Interviewer: How does a nanobody grip a surface where small hydrophobic side chains lie among polar loops? Our target is a gamma carbonic anhydrase family protein from Zetaproteobacteria.

Target sequence: MALIDTKPTLHASAWLADSADVLGSVVVGADSSLWYQSVARGDIEPIVIGNRTNIQDHSTLHTSKGAPCTVGNDVTVGHRVILHGCTIGDGCLVGMGSIVMDHAVLEAGCFLAAGSLVPEGKTLRGGFLYAGSPAKERRELTPEEKAFLIKSADNYVNLAKSHQAALSND

Starting nanobody: EVQLVESGGGLVQAGGSLRLSCAASGSTFSISAGGWYRQAPGKQRVVVASIFSEDSTVYSNSVKGRFTISRDNAKNTVYLQMNSLKPEDTAVYYCWLKLSNGRAYWGQGTQVTVSS

In silico complex, binder last:
Amino acid sequence: MALIDTKPTLHASAWLADSADVLGSVVVGADSSLWYQSVARGDIEPIVIGNRTNIQDHSTLHTSKGAPCTVGNDVTVGHRVILHGCTIGDGCLVGMGSIVMDHAVLEAGCFLAAGSLVPEGKTLRGGFLYAGSPAKERRELTPEEKAFLIKSADNYVNLAKSHQAALSND
Amino acid sequence: EVQLVESGGGLVQAGGSLRLSCAASGSTFSISAGGWYRQAPGKQRVVVASIFSEDSTVYSNSVKGRFTISRDNAKNTVYLQMNSLKPEDTAVYYCWLKLSNGRAYWGQGTQVTVSS
Repeated sequence: MALIDTKPTLHASAWLADSADVLGSVVVGADSSLWYQSVARGDIEPIVIGNRTNIQDHSTLHTSKGAPCTVGNDVTVGHRVILHGCTIGDGCLVGMGSIVMDHAVLEAGCFLAAGSLVPEGKTLRGGFLYAGSPAKERRELTPEEKAFLIKSADNYVNLAKSHQAALSND
Repeated sequence: EVQLVESGGGLVQAGGSLRLSCAASGSTFSISAGGWYRQAPGKQRVVVASIFSEDSTVYSNSVKGRFTISRDNAKNTVYLQMNSLKPEDTAVYYCWLKLSNGRAYWGQGTQVTVSS
């Protein structure tokens, strides 16, 4: 059943840049943001984006039949990322230029380095740094890196509010 | 084999209440996200409510303040409490659940009919 005529459901505090394209069955939680020229196309299966999560510039979220895309709370999705039919657990950082494929799961607290590819159906356990194409577990995260994952999402909540205010005449 | 069991639909007069249930059976994985959709005759399936991490929720504007989505992780079940029902709420209601292994499932639908 096609979901193209479904209207997105956005929490009142979510911010979408004017150039972001959000259509179909897309749910966006509180204080989350979709940045310039990002795309969330929920026309096949649902897309759920949790709270305080940022989808940065030029990133694309899409789905396959049987593979909805869900992104948890406090997630940073870097520039030009493709999330396709996957699950991103809370507090992950998905480095810019990465591709995460259908049925892949990043458990809470993954750090995926820039330009990585997570193959279809692969599960990445939380608390580790992953890199490469295909992504491989590289090492346990340092305390500084774990703190950065949380701080990154929080920084983007504030940054989105600043952009929203700066671009408004009110 | 994972199956979603939907229940709680039926006929109710306007202003009444119903509680829908959606339980996952056949899996040891927990619910990571879930939601309810509805499809009225001749219309597309649309989102009603979603529940995700830490029991965060989002509702469509048409049901805010009247419907409440919740879950019981011990039973692998998601609920939709529907209060102050209106004739325009008449539809087939579908649940979907995403489990912690990344797999997602749709229910077969339960009819809700609200008479005026």

Designer: It has to cover nonpolar patches while satisfying the polar groups it buries. All structures here are models, and the binding outcomes are predicted from them, not measured. Numbering runs sequentially along each chain, without an antibody scheme.

Interviewer: Take each variant against the baseline, the best design so far. What does serine 50 to glycine do in CDR2?

Designer: Predicted affinity decreases. Ser50 only grazes target Val27, and the variant cannot be placed reliably, so contacts offer little explanation.

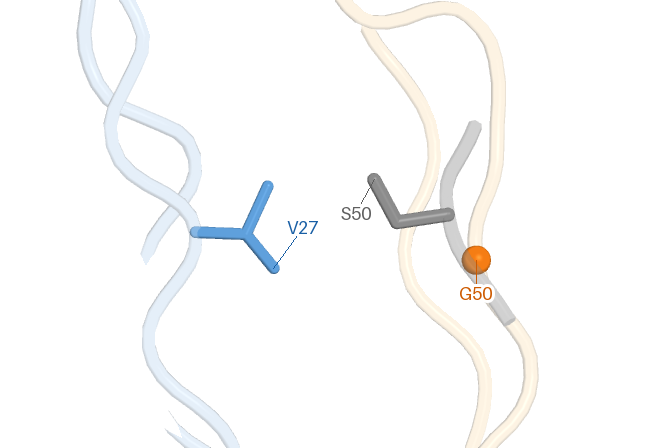
Serine 50 to glycine beside target Val27, with the old side chain gray, the new orange and target residues blue. Only one of the repeated predictions is pictured each time, with dashes for its possible hydrogen bonds; the text follows the consensus of the predictions, so the two can differ.

Interviewer: And valine 58 to isoleucine, also in CDR2?

Designer: This is expected to be a stronger binder and becomes the baseline. Valine rests against target Thr9 and Val27; isoleucine also reaches Leu10 and His11, so its extra carbon probably fills spare room. Binder Ser56 gains a hydrogen bond to target Asn73.

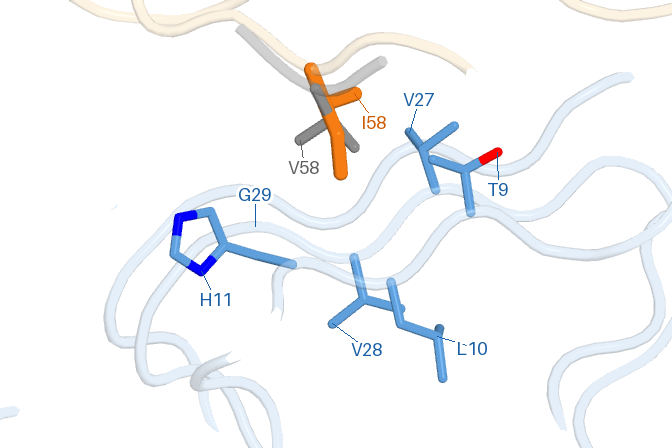
Valine 58 to isoleucine among target Thr9, Leu10, His11 and Val27.

Interviewer: What about phenylalanine 52 to serine, serine 56 to aspartate and tyrosine 59 to proline together?

Designer: Predicted affinity falls. Within CDR2, position 52 stops packing against target Val48 and Gly50, and 56 loses hydrogen bonds to target Asn51 and Asn73, while 59 stays peripheral. Either loss could matter, but no substitution is isolated.

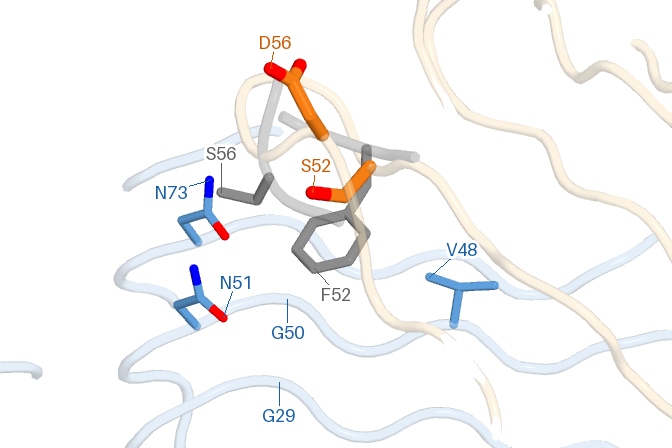
Phenylalanine 52 to serine and serine 56 to aspartate near target Val48, Gly50, Asn51 and Asn73.

Interviewer: Suppose CDR1 takes serine 32 to isoleucine and alanine 33 to threonine, alongside phenylalanine 52 to tryptophan?

Designer: Predicted affinity increases, and all three carry forward. Two previously marginal positions engage: Ile32 meets target Thr87, and Thr33 meets target Val48 and Thr70. The larger ring at 52 adds target Val27 and Gly29 and hydrogen-bonds to Asn73, plausibly through the NH that phenylalanine lacks. Binder Ser53 also bonds to that asparagine. The credit belongs to the group.

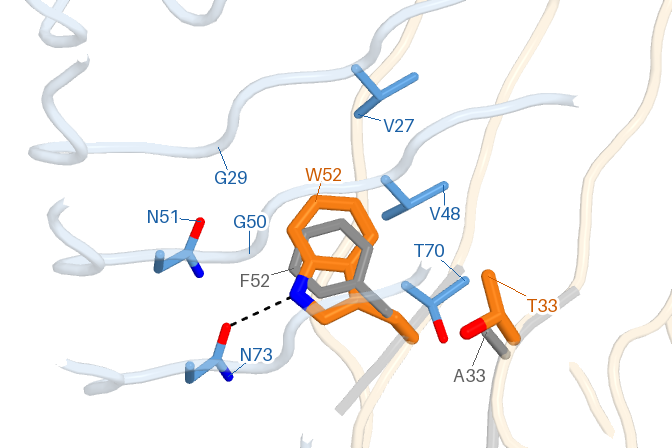
Phenylalanine 52 to tryptophan and alanine 33 to threonine near target Val27, Val48, Thr70 and Asn73.

Interviewer: Next door, serine 53 to asparagine?

Designer: A weaker binder is expected. Serine hydrogen-bonds to target Asn73 and Asp90, whereas asparagine keeps only Asp90, and binder Ser56 loses its bond to target Asn51. The longer amide may disturb this polar network.

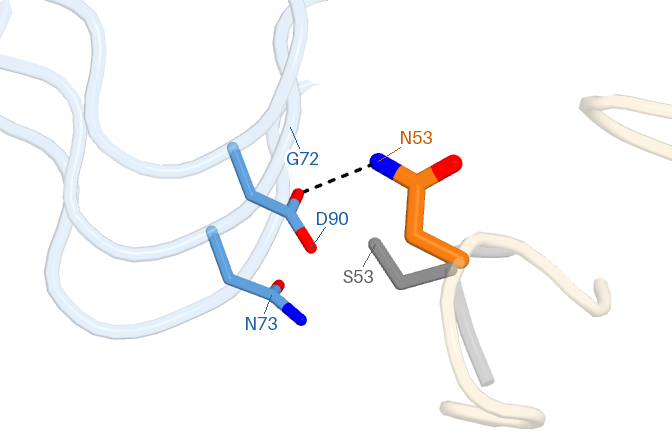
Serine 53 to asparagine beside target Asn73 and Asp90.

Interviewer: What happens with isoleucine 58 to valine in this baseline?

Designer: Predicted affinity decreases sharply. Valine keeps target Val27 but loses Thr9, Leu10 and His11, and packing around binder Trp52 rearranges. That extra carbon seems to help seat the whole loop.

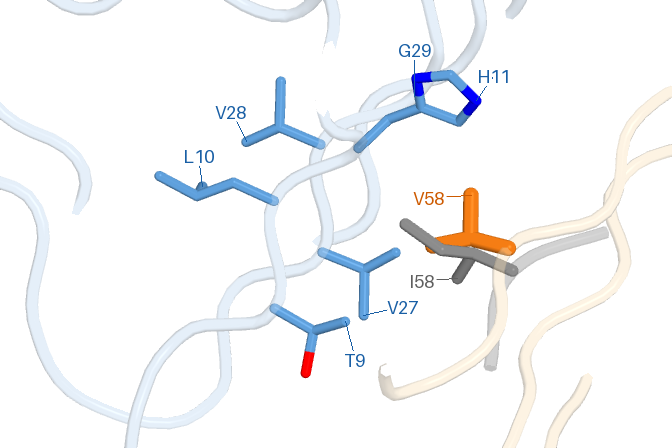
Isoleucine 58 to valine among target Thr9, Leu10, His11 and Val27.

Interviewer: And isoleucine 58 to methionine, with serine 100 to tyrosine and arginine 103 to methionine in CDR3?

Designer: That variant is expected to bind more weakly. Met58 misses target Leu10, and binder Met103 still lies against target His103 but lacks arginine's hydrogen bond. Position 100 only brushes target Val105 either way. Their effects cannot be separated.

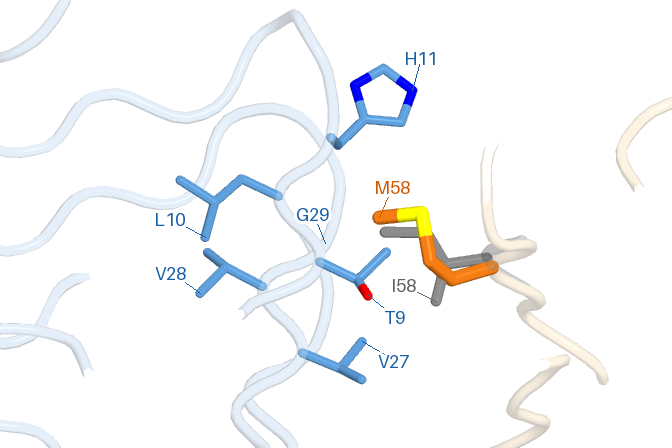
Isoleucine 58 to methionine among target Thr9, Leu10, His11 and Val27.

Interviewer: How about asparagine 101 to glycine in CDR3?

Designer: Predicted affinity drops. Asparagine skims target His103 and Val105, glycine only the latter. So small a difference explains little; added loop flexibility is one possibility.

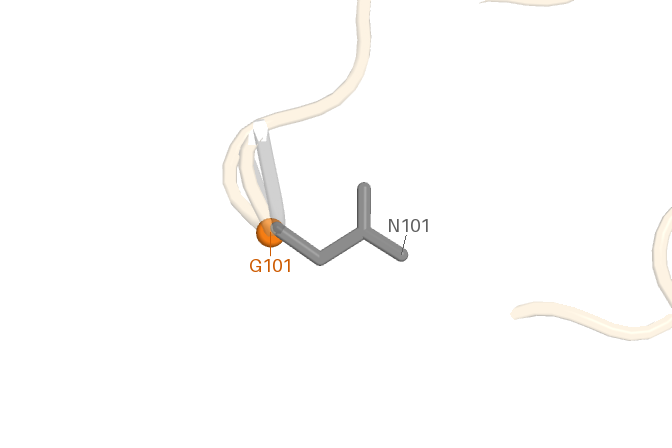
Asparagine 101 to glycine, with no target residue close enough to draw.

Interviewer: Further along, alanine 104 to leucine?

Designer: A much weaker binder is expected. Alanine's methyl sits against target Pro68, while leucine yields no dependable placement. There may be room only for something small.

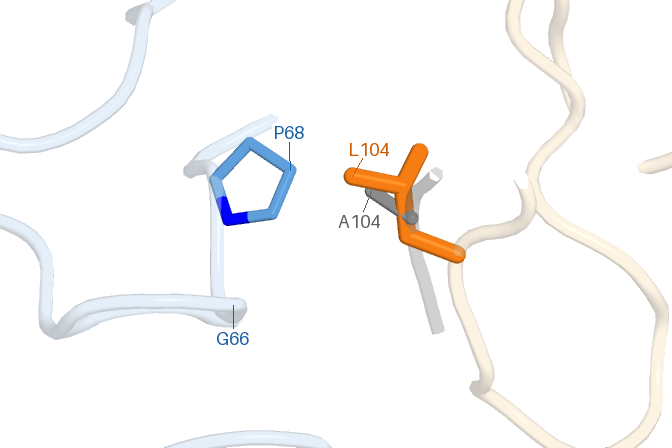
Alanine 104 to leucine beside target Gly66 and Pro68.

Interviewer: What does tryptophan 52 to histidine do?

Designer: It greatly decreases predicted affinity. Histidine retains target Val48 but gives up Val27, Gly29, Gly50 and the Asn73 hydrogen bond. Glycines leave backbone exposed, and a smaller, more polar ring probably covers it poorly.

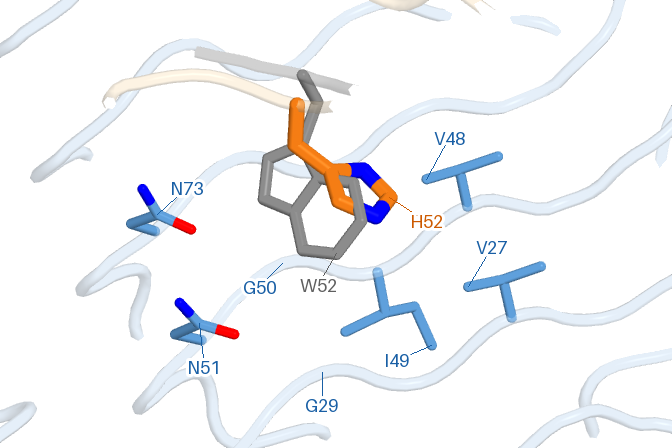
Tryptophan 52 to histidine near target Val27, Gly29, Val48, Gly50 and Asn73.

Interviewer: And serine 53 to histidine?

Designer: Predicted affinity falls steeply. Histidine bonds to and presses against target Asp90 but, like asparagine, loses Asn73. Serine's compact hydroxyl apparently fits between them better.

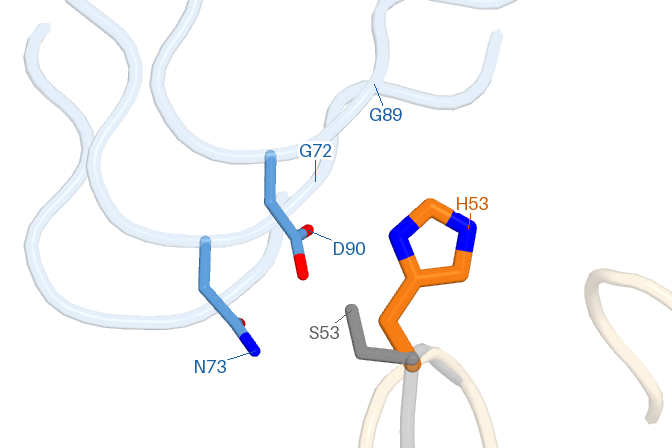
Serine 53 to histidine beside target Asn73 and Asp90.

Interviewer: Now combine isoleucine 32 to serine, tryptophan 52 to phenylalanine and, in CDR3, lysine 98 to leucine.

Designer: Predicted affinity is about unchanged, so the baseline stays. Leucine forfeits lysine's hydrogen bonds to target Thr70, Thr87 and the backbone of Pro68 and Cys86, and phenylalanine loses the bond to target Asn73. But the binder shifts: Ser32 trades packing on target Thr87 for bonds to Asn73 and Asp90, and binder Arg45 forms a salt bridge with target Glu45. These gains may offset the losses.

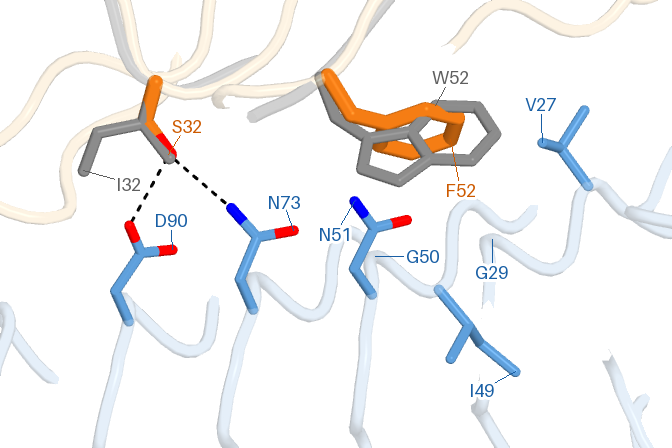
Tryptophan 52 to phenylalanine and isoleucine 32 to serine near target Val27, Asn73 and Asp90, with the old binder laid onto the new pose.

Interviewer: What of glycine 102 to isoleucine in CDR3?

Designer: It is expected to be a far weaker binder. Isoleucine packs against target His103 and Val105, which glycine hardly reaches, yet binder Ile32, Ser56 and Lys98 each lose a contact. The loop may need glycine's small size or backbone freedom.

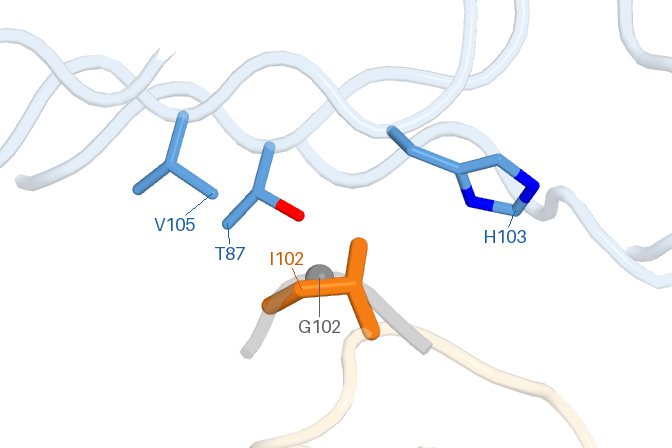
Glycine 102 to isoleucine beside target Thr87, His103 and Val105.

Interviewer: And lysine 98 to leucine, asparagine 101 to phenylalanine and glycine 102 to serine together?

Designer: Predicted affinity decreases greatly. No trustworthy arrangement emerges, leaving the new contacts unknown. Removing lysine's hydrogen bonds while altering two lightly contacting loop positions could be responsible.

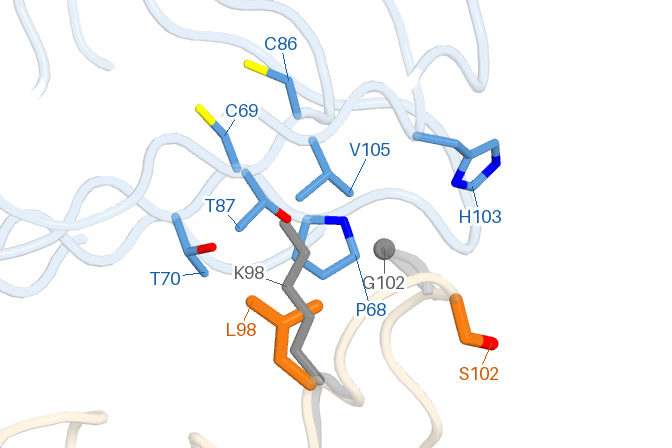
Lysine 98 to leucine and glycine 102 to serine near target Thr70, Thr87 and His103, with the variant laid onto the baseline pose.

Interviewer: How does lysine 98 to glutamine fare?

Designer: Predicted affinity increases, making this the baseline. Glutamine keeps the hydrogen bonds to target Thr70 and Thr87 and rests against Pro68, though lysine's two backbone bonds go. Binder Ala104 gains a backbone-to-backbone bond with target Gly66, while binder Ile32 and Trp96 each lose a packing contact. A neutral amide may cost less to bury than a charge.

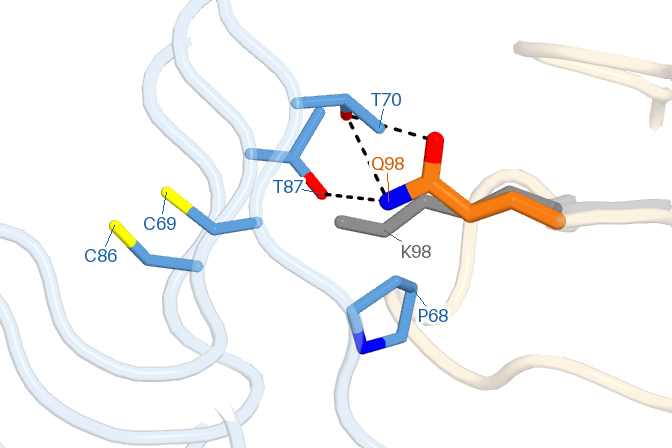
Lysine 98 to glutamine among target Pro68, Thr70, Cys86 and Thr87.

Interviewer: Back in CDR2, serine 56 to tyrosine?

Designer: Expect a much weaker binder. Serine's hydrogen bonds to target Asn51 and Asn73 give way to packing against Gly50 and Asn51 and a bond to the Ile49 backbone, apparently a poor exchange.

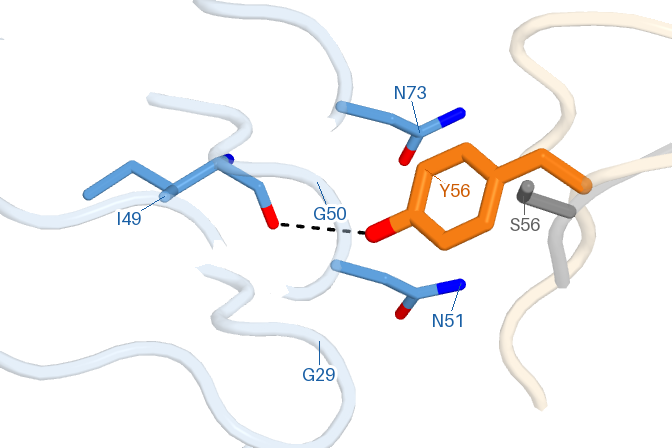
Serine 56 to tyrosine near target Ile49, Gly50, Asn51 and Asn73.

Interviewer: And serine 56 to glutamate?

Designer: Predicted affinity drops sharply. Glutamate only grazes those two target asparagines, bonding to neither. Like tyrosine, it is probably too long to reproduce serine's geometry.

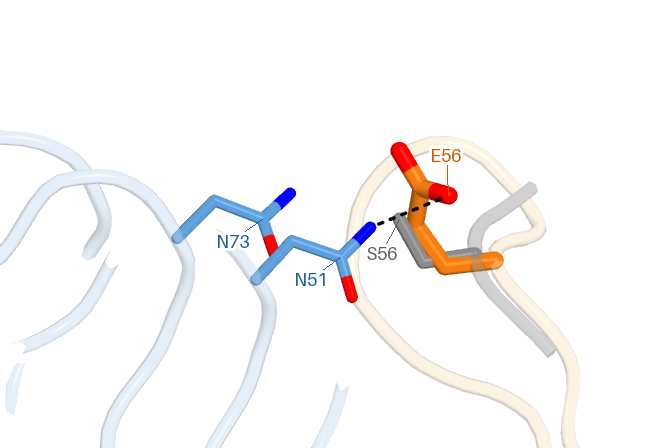
Serine 56 to glutamate beside target Asn51 and Asn73.

Interviewer: Which design comes out best overall?

Designer: The one carrying Ile32, Thr33, Trp52, Ile58 and Gln98. It is expected to be a far stronger binder than the start, with a confidently modeled interface.

Final sequence: EVQLVESGGGLVQAGGSLRLSCAASGSTFSIITGGWYRQAPGKQRVVVASIWSEDSTIYSNSVKGRFTISRDNAKNTVYLQMNSLKPEDTAVYYCWLQLSNGRAYWGQGTQVTVSS

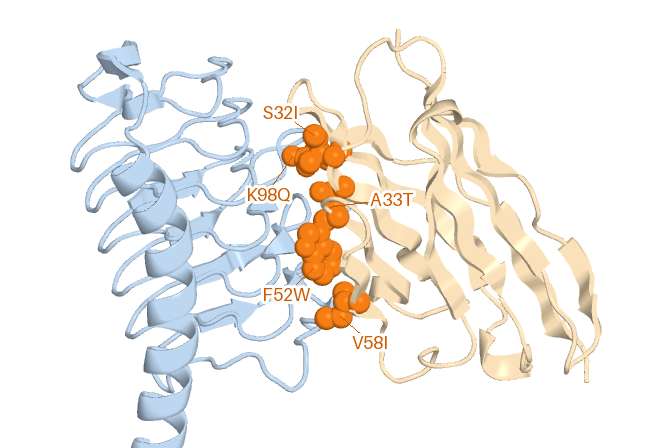
The final complex, with the target pale blue, the binder pale orange and side chains that differ from the start as orange spheres.

Interviewer: So what does this target want from a binder?

Designer: The predictions favor a broad aromatic at 52, over the target's valines and glycines, and isoleucine at 58, against target Thr9, His11 and Val27. They favor small hydroxyls at 53 and 56, facing target Asp90, Asn51 and Asn73, and a neutral hydrogen-bonding side chain at 98, by target Thr70 and Thr87. Binder Thr33 meets target Val48, and binder Tyr37, Trp96 and Trp106 surround target Pro46, though those three aromatics are never varied.

They disfavor longer side chains at 53 and 56, bulk at 102 and 104, histidine at 52, valine at 58, and glycine at 50 or 101. Added packing seems to help only where the surrounding hydrogen bonds and loop shapes can accommodate it.